Tuning a minibinder against a Haemophilus lipoprotein

The target is a Slam-dependent surface lipoprotein from Haemophilus, or possibly one domain of it: MNICCEKFRDSHFGIVSSQDENTADYLFYNGNPTQAMPMSGTASYQGHAVFHDTDGINDTKLLVGQSTFNVDFGNKKLNGTLTANTIKPVNITADIKNNTFTGSATSEDFANKTRVEVQGKFFGENAKELGGIAESHDYDFGAAFDAKKQ

The starting binder has 92 residues: KRKVLTLDEVWKELIKILSDPEKRKELSENSEEIIKEIVDEKFKKLSDTDKKVVTKIIAAQVKIAIKEGKIDILIQMLNNNWTEIRLGPKKN

Modelled complex:
């Protein structure tokens, strides 16, 4: 079980894997959702990401990396990047609606037909944290992430 | 084939336990077993492996809150939170 950051926060995220033949990888995020979102301004966020192994070469361990985001609360846009050793950057764009965001991701590593959907929420007072998942419907790519406002 | 799981019924039971001082004490001492019983009852159609995974995710969050003495914050989170756990197959 890969749960990042052994410290109580307003948000949690991770990937759980098993060695059983019929076991699925489980992406999750949850926490204390922001009740009153900022209505203007911008903020930067930094945190972590964990990646489901998408190429089958390293099936014994999950890849851990970093996340960065820039959020424009006035225009309700989120842009970010997930990075790790051994992969090309994963670029996220998303629209914010209340305390949630939905969008998509791109990477040089994705096949032309691979569509990666992004969803997540803001957590804690004044949107101090965010967290979510990025995954493709064909199960070729999967990641969970969080970030803390800087 | 992706599974999307919401934990509303598990959260309702956890709130009852965390709101009762005697049951809260039992949860703090035996969290994984108590949460397993709730998951077994509320998710009868999940496989044994899926139930085990869901139990471990919830227990880890409860254990962290107990370790840091933040059970009241956890109750607030569960009262105001909606949780989604996505389930998907391993890549073959």
């Amino acid at each position: 079980m890969n749960i990042c950051c052994e410290k109580f926060r307003d948000s949690h995220f991770g990937i759980v894997s098993s060695q059983d033949e019929n076991t699925a990888d489980y992406l999750f995020y949850n926490g204390n959702p922001t009740q009153a979102m900022p209505m203007s301004g911008t903020a930067s966020y930094q945190g972590h990401a964990v990646f489901h192994d998408t190429d089958g070469i390293n099936d014994t361990k999950l890849l851990v990396g970093q996340s960065t985001f820039n959020v424009d609360f006035g225009n309700k846009k989120l842009n970010g990047t997930l990075t790790a050793n051994t992969i090309k950057p994963v670029n996220i764009t998303a629209d914010i609606k209340n305390n949630t965001f939905t969008g998509s991701a791109t990477s040089e590593d994705f096949a032309n037909k691979t569509r990666v959907e992004v969803q997540g929420k803001f957590f804690g007072e004044n949107a101090k944290e965010l967290g979510g998942i990025a995954e493709s419907h064909d199960y070729d790519f999967g990641a969970a992430f969080d970030a803390k406002k800087q | 084939k992706r599974k999307v799981l919401t934990l509303d019924e598990v959260w309702k039971e956890l709130i009852k336990i965390l709101s009762d001082p005697e049951k809260r004490k039992e949860l703090s001492e035996n969290s994984e077993e108590i949460i397993k019983e709730i998951v077994d009852e509320k998710f009868k159609k999940l496989s044994d492996t899926d139930k085990k995974v869901v139990t471990k995710i919830i227990a880890a969050q409860v254990k962290i809150a107990i370790k840091e003495g933040k059970i009241d914050i956890l109750i607030q989170m569960l009262n105001n939170n909606w949780t989604e756990i996505r389930l998907g197959p391993k890549k073959n």

The site spans a target sheet bearing Val16, Tyr26 and Phe28, and nearby loops bearing Phe8 and Tyr139. The binder meets it mainly with its fourth and fifth helices and two strands. Structures and outcomes alike are computed, with a predicted interface score standing in for experiment. Each candidate is made from, and compared with, the best design so far. Changed residues always belong to the binder, and their contacts to the target.

Q: In the fourth helix, Ile57 rests on the target's Val16 and Phe28, and Ala65 on Phe8. How do Ile57Phe and Ala65Trp fare together?

A: The candidate ranks lower, and no reliable complex is predicted. Both changes enlarge side chains already in contact, so crowding is plausible.

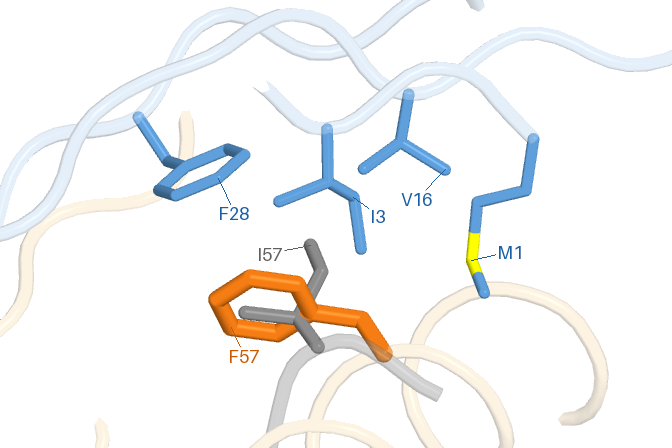
Ile57Phe near the target's Val16 and Phe28, with the old side chain gray, the new one orange and target residues blue. Here and below, any dashes link polar atoms that lie close in one sampled model; a bond that most other predictions lack is treated as absent in the text.

Q: Asp50, in the same helix, lies against Tyr26 and hydrogen-bonds to it. What if Asp50Arg is paired with Ile57Met, at the Val16 and Phe28 contact?

A: Computed binding goes down, and the binder's placement is uncertain. Arginine reverses the charge beside Tyr26, while flexible methionine may fill the greasy patch less snugly than isoleucine.

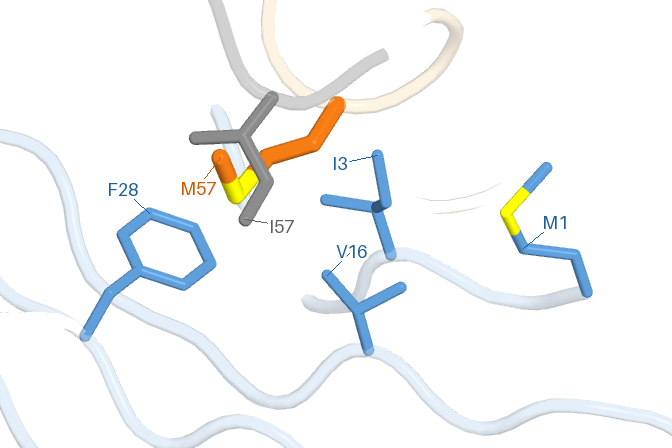
Ile57Met beside the target's Val16 and Phe28.

Q: Ile73, in the fifth helix, touches Phe8. What comes of Ile73Phe with Asp50Phe, which replaces the hydrogen-bonding partner of Tyr26?

A: This pair is inferior by the score, with no dependable structure. Phenylalanine cannot keep aspartate's hydrogen bond, and either ring may be a poor fit.

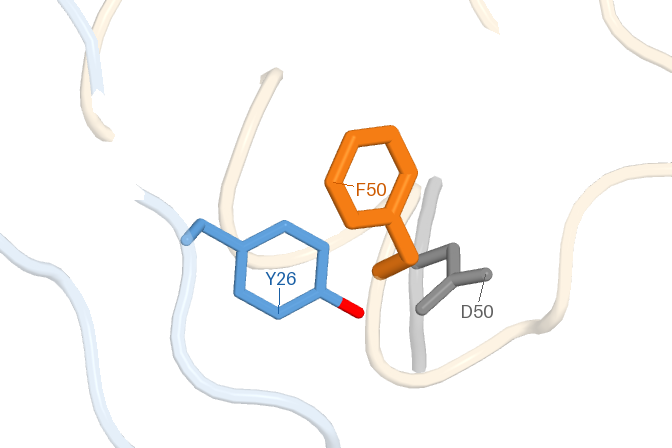
Asp50Phe by the target's Tyr26, with the variant overlaid on the earlier pose.

Q: In the fourth helix, Val53 contacts Val16 and Tyr26, and Ala60 grazes Met1 and Ile3. Ile85, in the second strand, meets Phe28. What do Val53Ile, Ala60Ile and Ile85Val do?

A: They rank lower and leave the docking unresolved. All three stay hydrophobic, which suggests that shape matters here too.

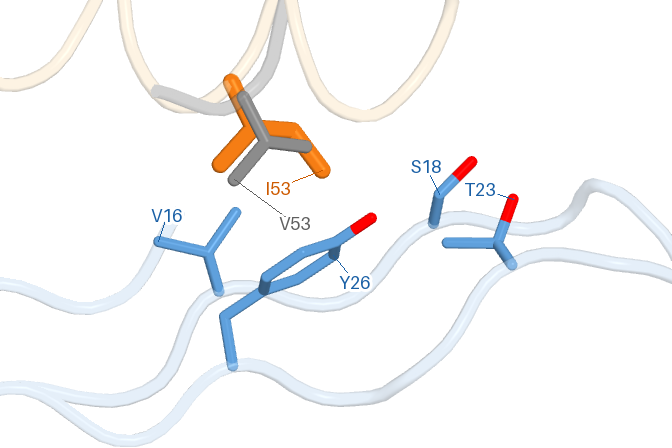
Val53Ile near the target's Val16 and Tyr26, overlaid on the earlier pose.

Q: Ile73 sits against Phe8, the loop residue Thr83 against Asn30, and Lys90 in the second strand only brushes Ser17, Thr23 and Asp25. What about Ile73Arg, Thr83Phe and Lys90Met?

A: Computed binding goes up, and all three carry forward. Arg73 keeps the Phe8 contact and adds a salt bridge to Asp10, although it nears the like-charged Lys128. Phe83 only skims Asn30 and Gly31. Met90 bonds backbone to backbone with Asp25 and nestles against it, Leu27, His52 and Gly142. The salt bridge and the better-seated strand are both plausible causes.

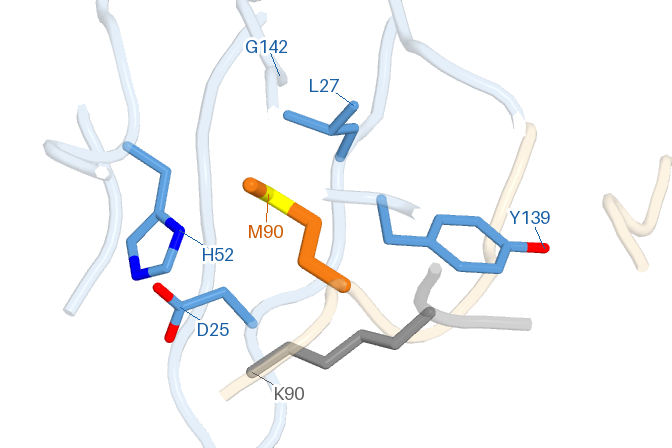
Lys90Met among the target's Asp25, Leu27, His52 and Gly142, with the old binder overlaid on the new pose.

Q: Lys1 in the first strand grazes Tyr139, Lys70 in the fifth helix leans on Phe8, and Glu84 in the second strand brushes Tyr29 and Asn30. How do Lys1Arg, Lys70Leu and Glu84Asp compare?

A: They rank far lower, without a trustworthy complex. Two changes preserve charge at marginal contacts, and leucine could suit Phe8, so the contacts do not explain this.

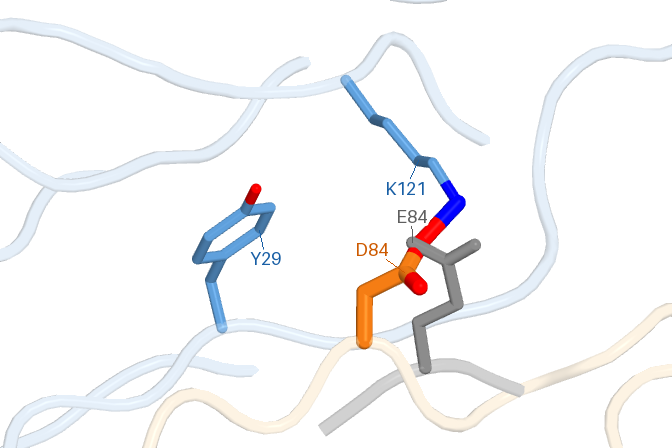
Glu84Asp near the target's Tyr29 and Lys121.

Q: Thr49, in the fourth helix, now just reaches Ser18 and Tyr26. Val53 lies on Val16 and Tyr26, and the loop residue Trp82 on Pro33. What follows from Thr49His, Val53Leu and Trp82Thr?

A: Computed binding goes down sharply, and no clear binding mode emerges. Leucine may misfit valine's space, or removing the large tryptophan may unsettle the loop.

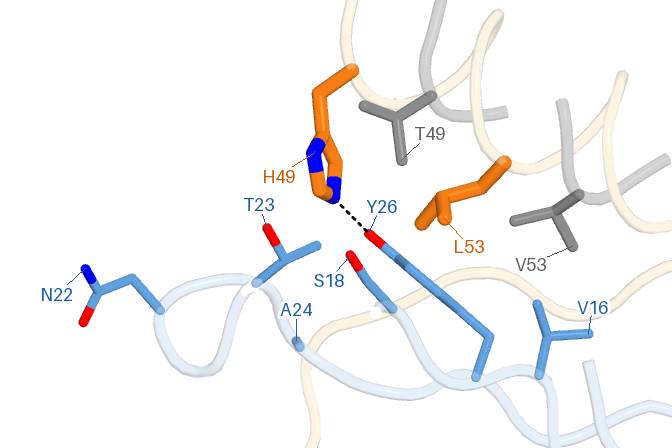
Thr49His and Val53Leu near the target's Val16, Ser18 and Tyr26.

Q: Arg73 touches Phe8 and pairs with Asp10, while the terminal Asn92 contacts Thr23 and Ala24 and hydrogen-bonds to the Thr23 backbone. What happens with Arg73Phe and Asn92Thr?

A: The candidate is far inferior by the score, and its position is uncertain. Phenylalanine removes the repulsion from Lys128 but also the salt bridge, which may matter more. The shorter threonine could contribute too.

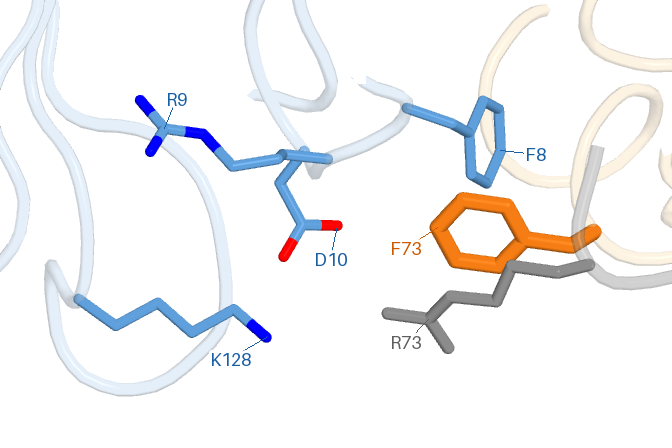
Arg73Phe near the target's Phe8, Asp10 and Lys128.

Q: Val53 meets Val16 and Tyr26, Met77 in the fifth helix meets Phe8 and Asn32, and Glu84 skims Tyr29 and Asn30. Where do Val53Thr, Met77Ile and Glu84Phe land?

A: They rank much lower, with no credible docking. Threonine puts a hydroxyl into a greasy contact, and branched isoleucine may lack methionine's reach. Isoleucine, leucine and threonine at position 53 have all accompanied losses, hinting that both size and hydrophobicity count.

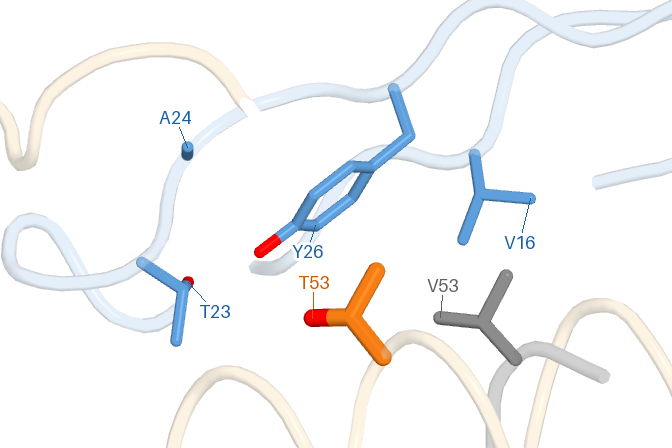
Val53Thr beside the target's Val16 and Tyr26.

Q: What if Arg73Phe, at the Phe8 and Asp10 contact, comes with Glu84Leu, at the slight contact with Tyr29 and Asn30?

A: Computed binding goes down steeply, and the complex is unresolved. The lost salt bridge is a suspect, but every candidate replacing Glu84 has also fallen, so the blame cannot be assigned.

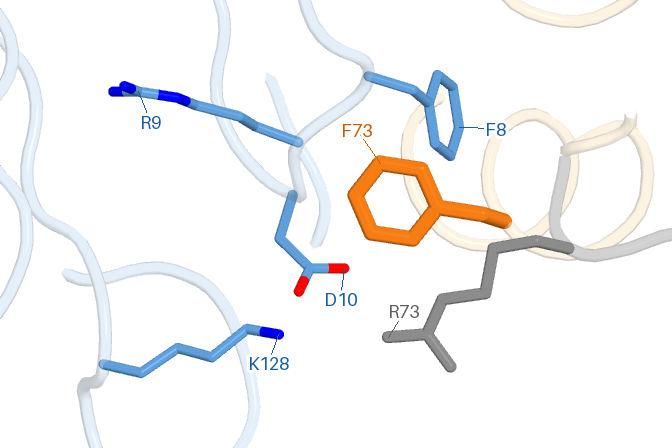
Arg73Phe by the target's Phe8 and Asp10, overlaid on the earlier pose.

Q: Glu68, in the fourth helix, touches Lys7 and Phe8 and hydrogen-bonds to the Phe8 backbone. Phe83 skims Asn30 and Gly31, and Asn92 holds Thr23 and Ala24. What is the effect of Glu68Tyr, Phe83Tyr and Asn92Met?

A: The result is inferior by the score. Tyr68 bonds to the Glu6 backbone instead, Tyr83 settles on Asn30, and Met92 only grazes the target's Thr23 and Ile57. The binder's Ile64 also loses Lys7. A looser hold on the Phe8 loop and Thr23 probably outweighs the new contacts.

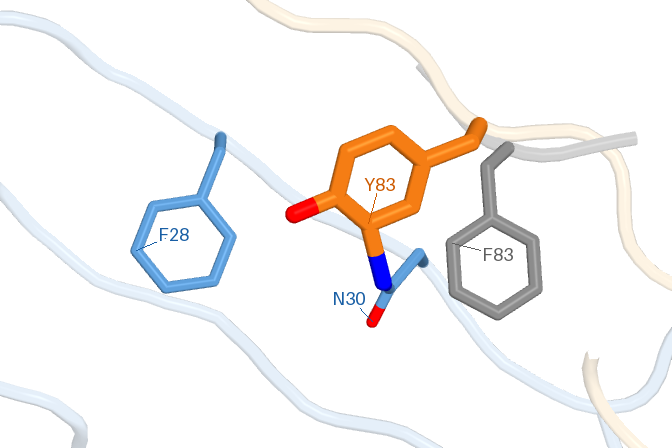
Phe83Tyr near the target's Phe28 and Asn30, with the old binder overlaid on the new pose.

Q: Arg2, in the first strand, forms a salt bridge with Glu135. Glu68 grips the Phe8 loop, and Met90 pairs with Asp25 beside Leu27 and His52. How do Arg2His, Glu68Trp and Met90His perform?

A: They rank far lower, and the predicted arrangement is unreliable. Tryptophan cannot accept a hydrogen bond as glutamate can, and rigid, polar histidine may suit methionine's niche poorly.

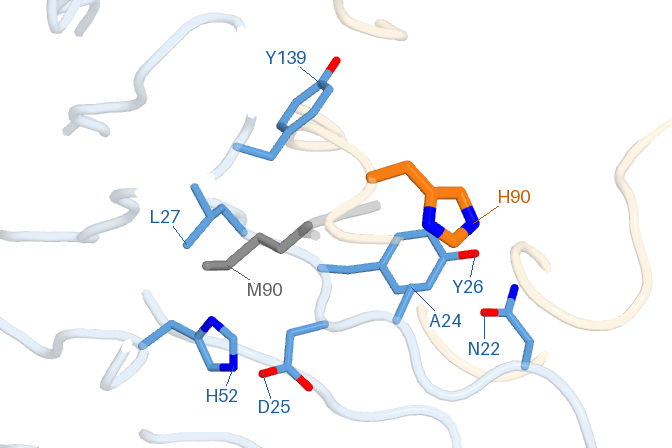
Met90His near the target's Asp25, Leu27 and His52, overlaid on the earlier pose.

Q: Arg2 pairs with Glu135. In the second strand, Gly88 brushes Asp25, Tyr26 and Leu27, while Lys91 touches Tyr139 and forms a salt bridge with Asp140. What do Arg2Phe, Gly88Ala and Lys91Pro bring?

A: Computed binding goes up greatly, and all three are kept. Phe2 lies on Gln119 and Ile133, Ala88 touches Ile133 and bonds backbone to backbone with Leu27, and Pro91 retains Tyr139. The binder's Gln61 and Ile64 gain Cys5, and Ile64 also Glu6, while Met90 loses some contact with Asp25. Both salt bridges are gone, so neither seems essential. Alanine and proline restrict the backbone and may steady the strand, although no change is tested alone.

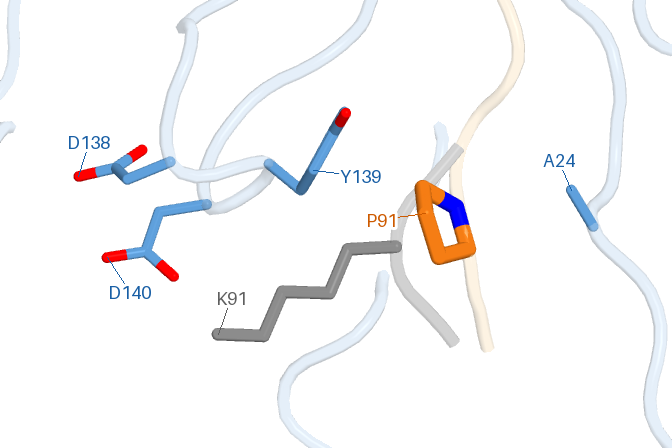
Lys91Pro beside the target's Tyr139 and Asp140.

Q: Lys1 grazes Glu135 and Tyr139. In the fifth helix, Leu74 and Met77 both contact Phe8, and Met77 also Asn32. What results from Lys1Ser, Leu74Ser and Met77Tyr?

A: The candidate is far inferior by the score. Ser1 skims His137 and Tyr139, while Ser74 and Tyr77 make no lasting contact. The binder shifts: its Lys52 loses a salt bridge to Asp20, and its Lys56 loses Val16 and a hydrogen bond to the Ser17 backbone. Dismantling the hydrophobic cradle around Phe8 is the likely cause.

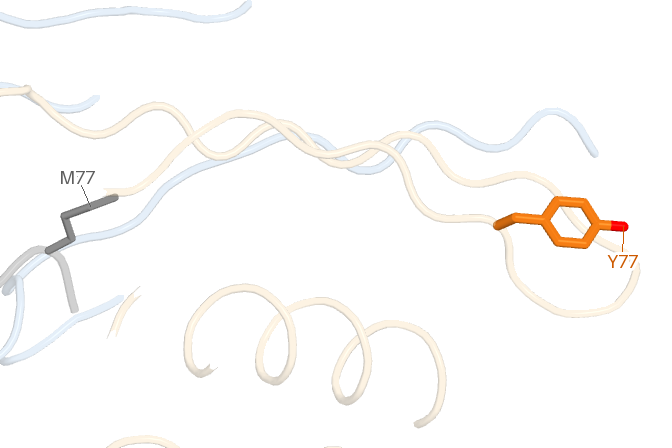
Met77Tyr, with the old binder overlaid on the new pose and no target residue near enough to draw.

Q: In the second strand, Arg86 now rests on Tyr29 and pairs with its backbone, close to the like-charged Lys121. Pro89 touches Tyr26. What about Arg86Tyr and Pro89Lys?

A: This candidate ranks higher, and both changes stay. Tyr86 keeps the Tyr29 contacts and lies against Lys121. Lys89 touches Ala24 as well as Tyr26, while Met90 loses contact with Glu135. Removing the repulsion probably helps, and replacing a mid-strand proline may too.

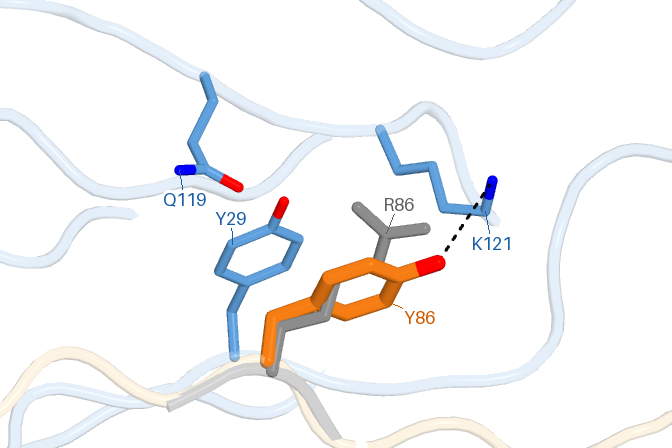
Arg86Tyr near the target's Tyr29, Gln119 and Lys121.

That candidate is the best overall, ranking far higher than the start with a confidently predicted interface. It carries Arg2Phe, Ile73Arg, Thr83Phe, Arg86Tyr, Gly88Ala, Pro89Lys, Lys90Met and Lys91Pro.

Its sequence is: KFKVLTLDEVWKELIKILSDPEKRKELSENSEEIIKEIVDEKFKKLSDTDKKVVTKIIAAQVKIAIKEGKIDRLIQMLNNNWFEIYLAKMPN

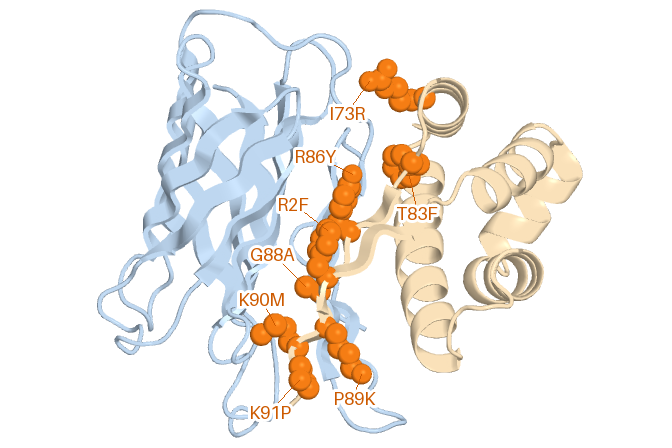
The final complex, with the target pale blue, the binder pale orange and side chains that differ from the start as orange spheres.

The predictions favor a binder strand that extends the target's sheet, with Tyr86, Ala88, Met90 and Asn92 bonding to the backbones of the target's Tyr29, Leu27, Asp25 and Thr23. They favor an uncharged aromatic at 86 beside Lys121, a small side chain at 88 against Ile133, a flexible hydrophobe at 90 by Leu27 and His52, and proline at 91 on Tyr139.

On the helices, they favor compact, branched Val53 and Ile57 over the target's Val16, Tyr26 and Phe28. The target's Phe8 appears best enclosed by the binder's Ile64, Ala65, Lys70, Leu74 and Met77, with Glu68 bonding to its backbone and Arg73 reaching Asp10.

The predictions disfavor aromatic replacements at helix positions 57, 65, 68, 73 and 77, polar ones at 53 and 74, and replacing Glu84. Because every change came with others, these preferences remain inferences from combinations.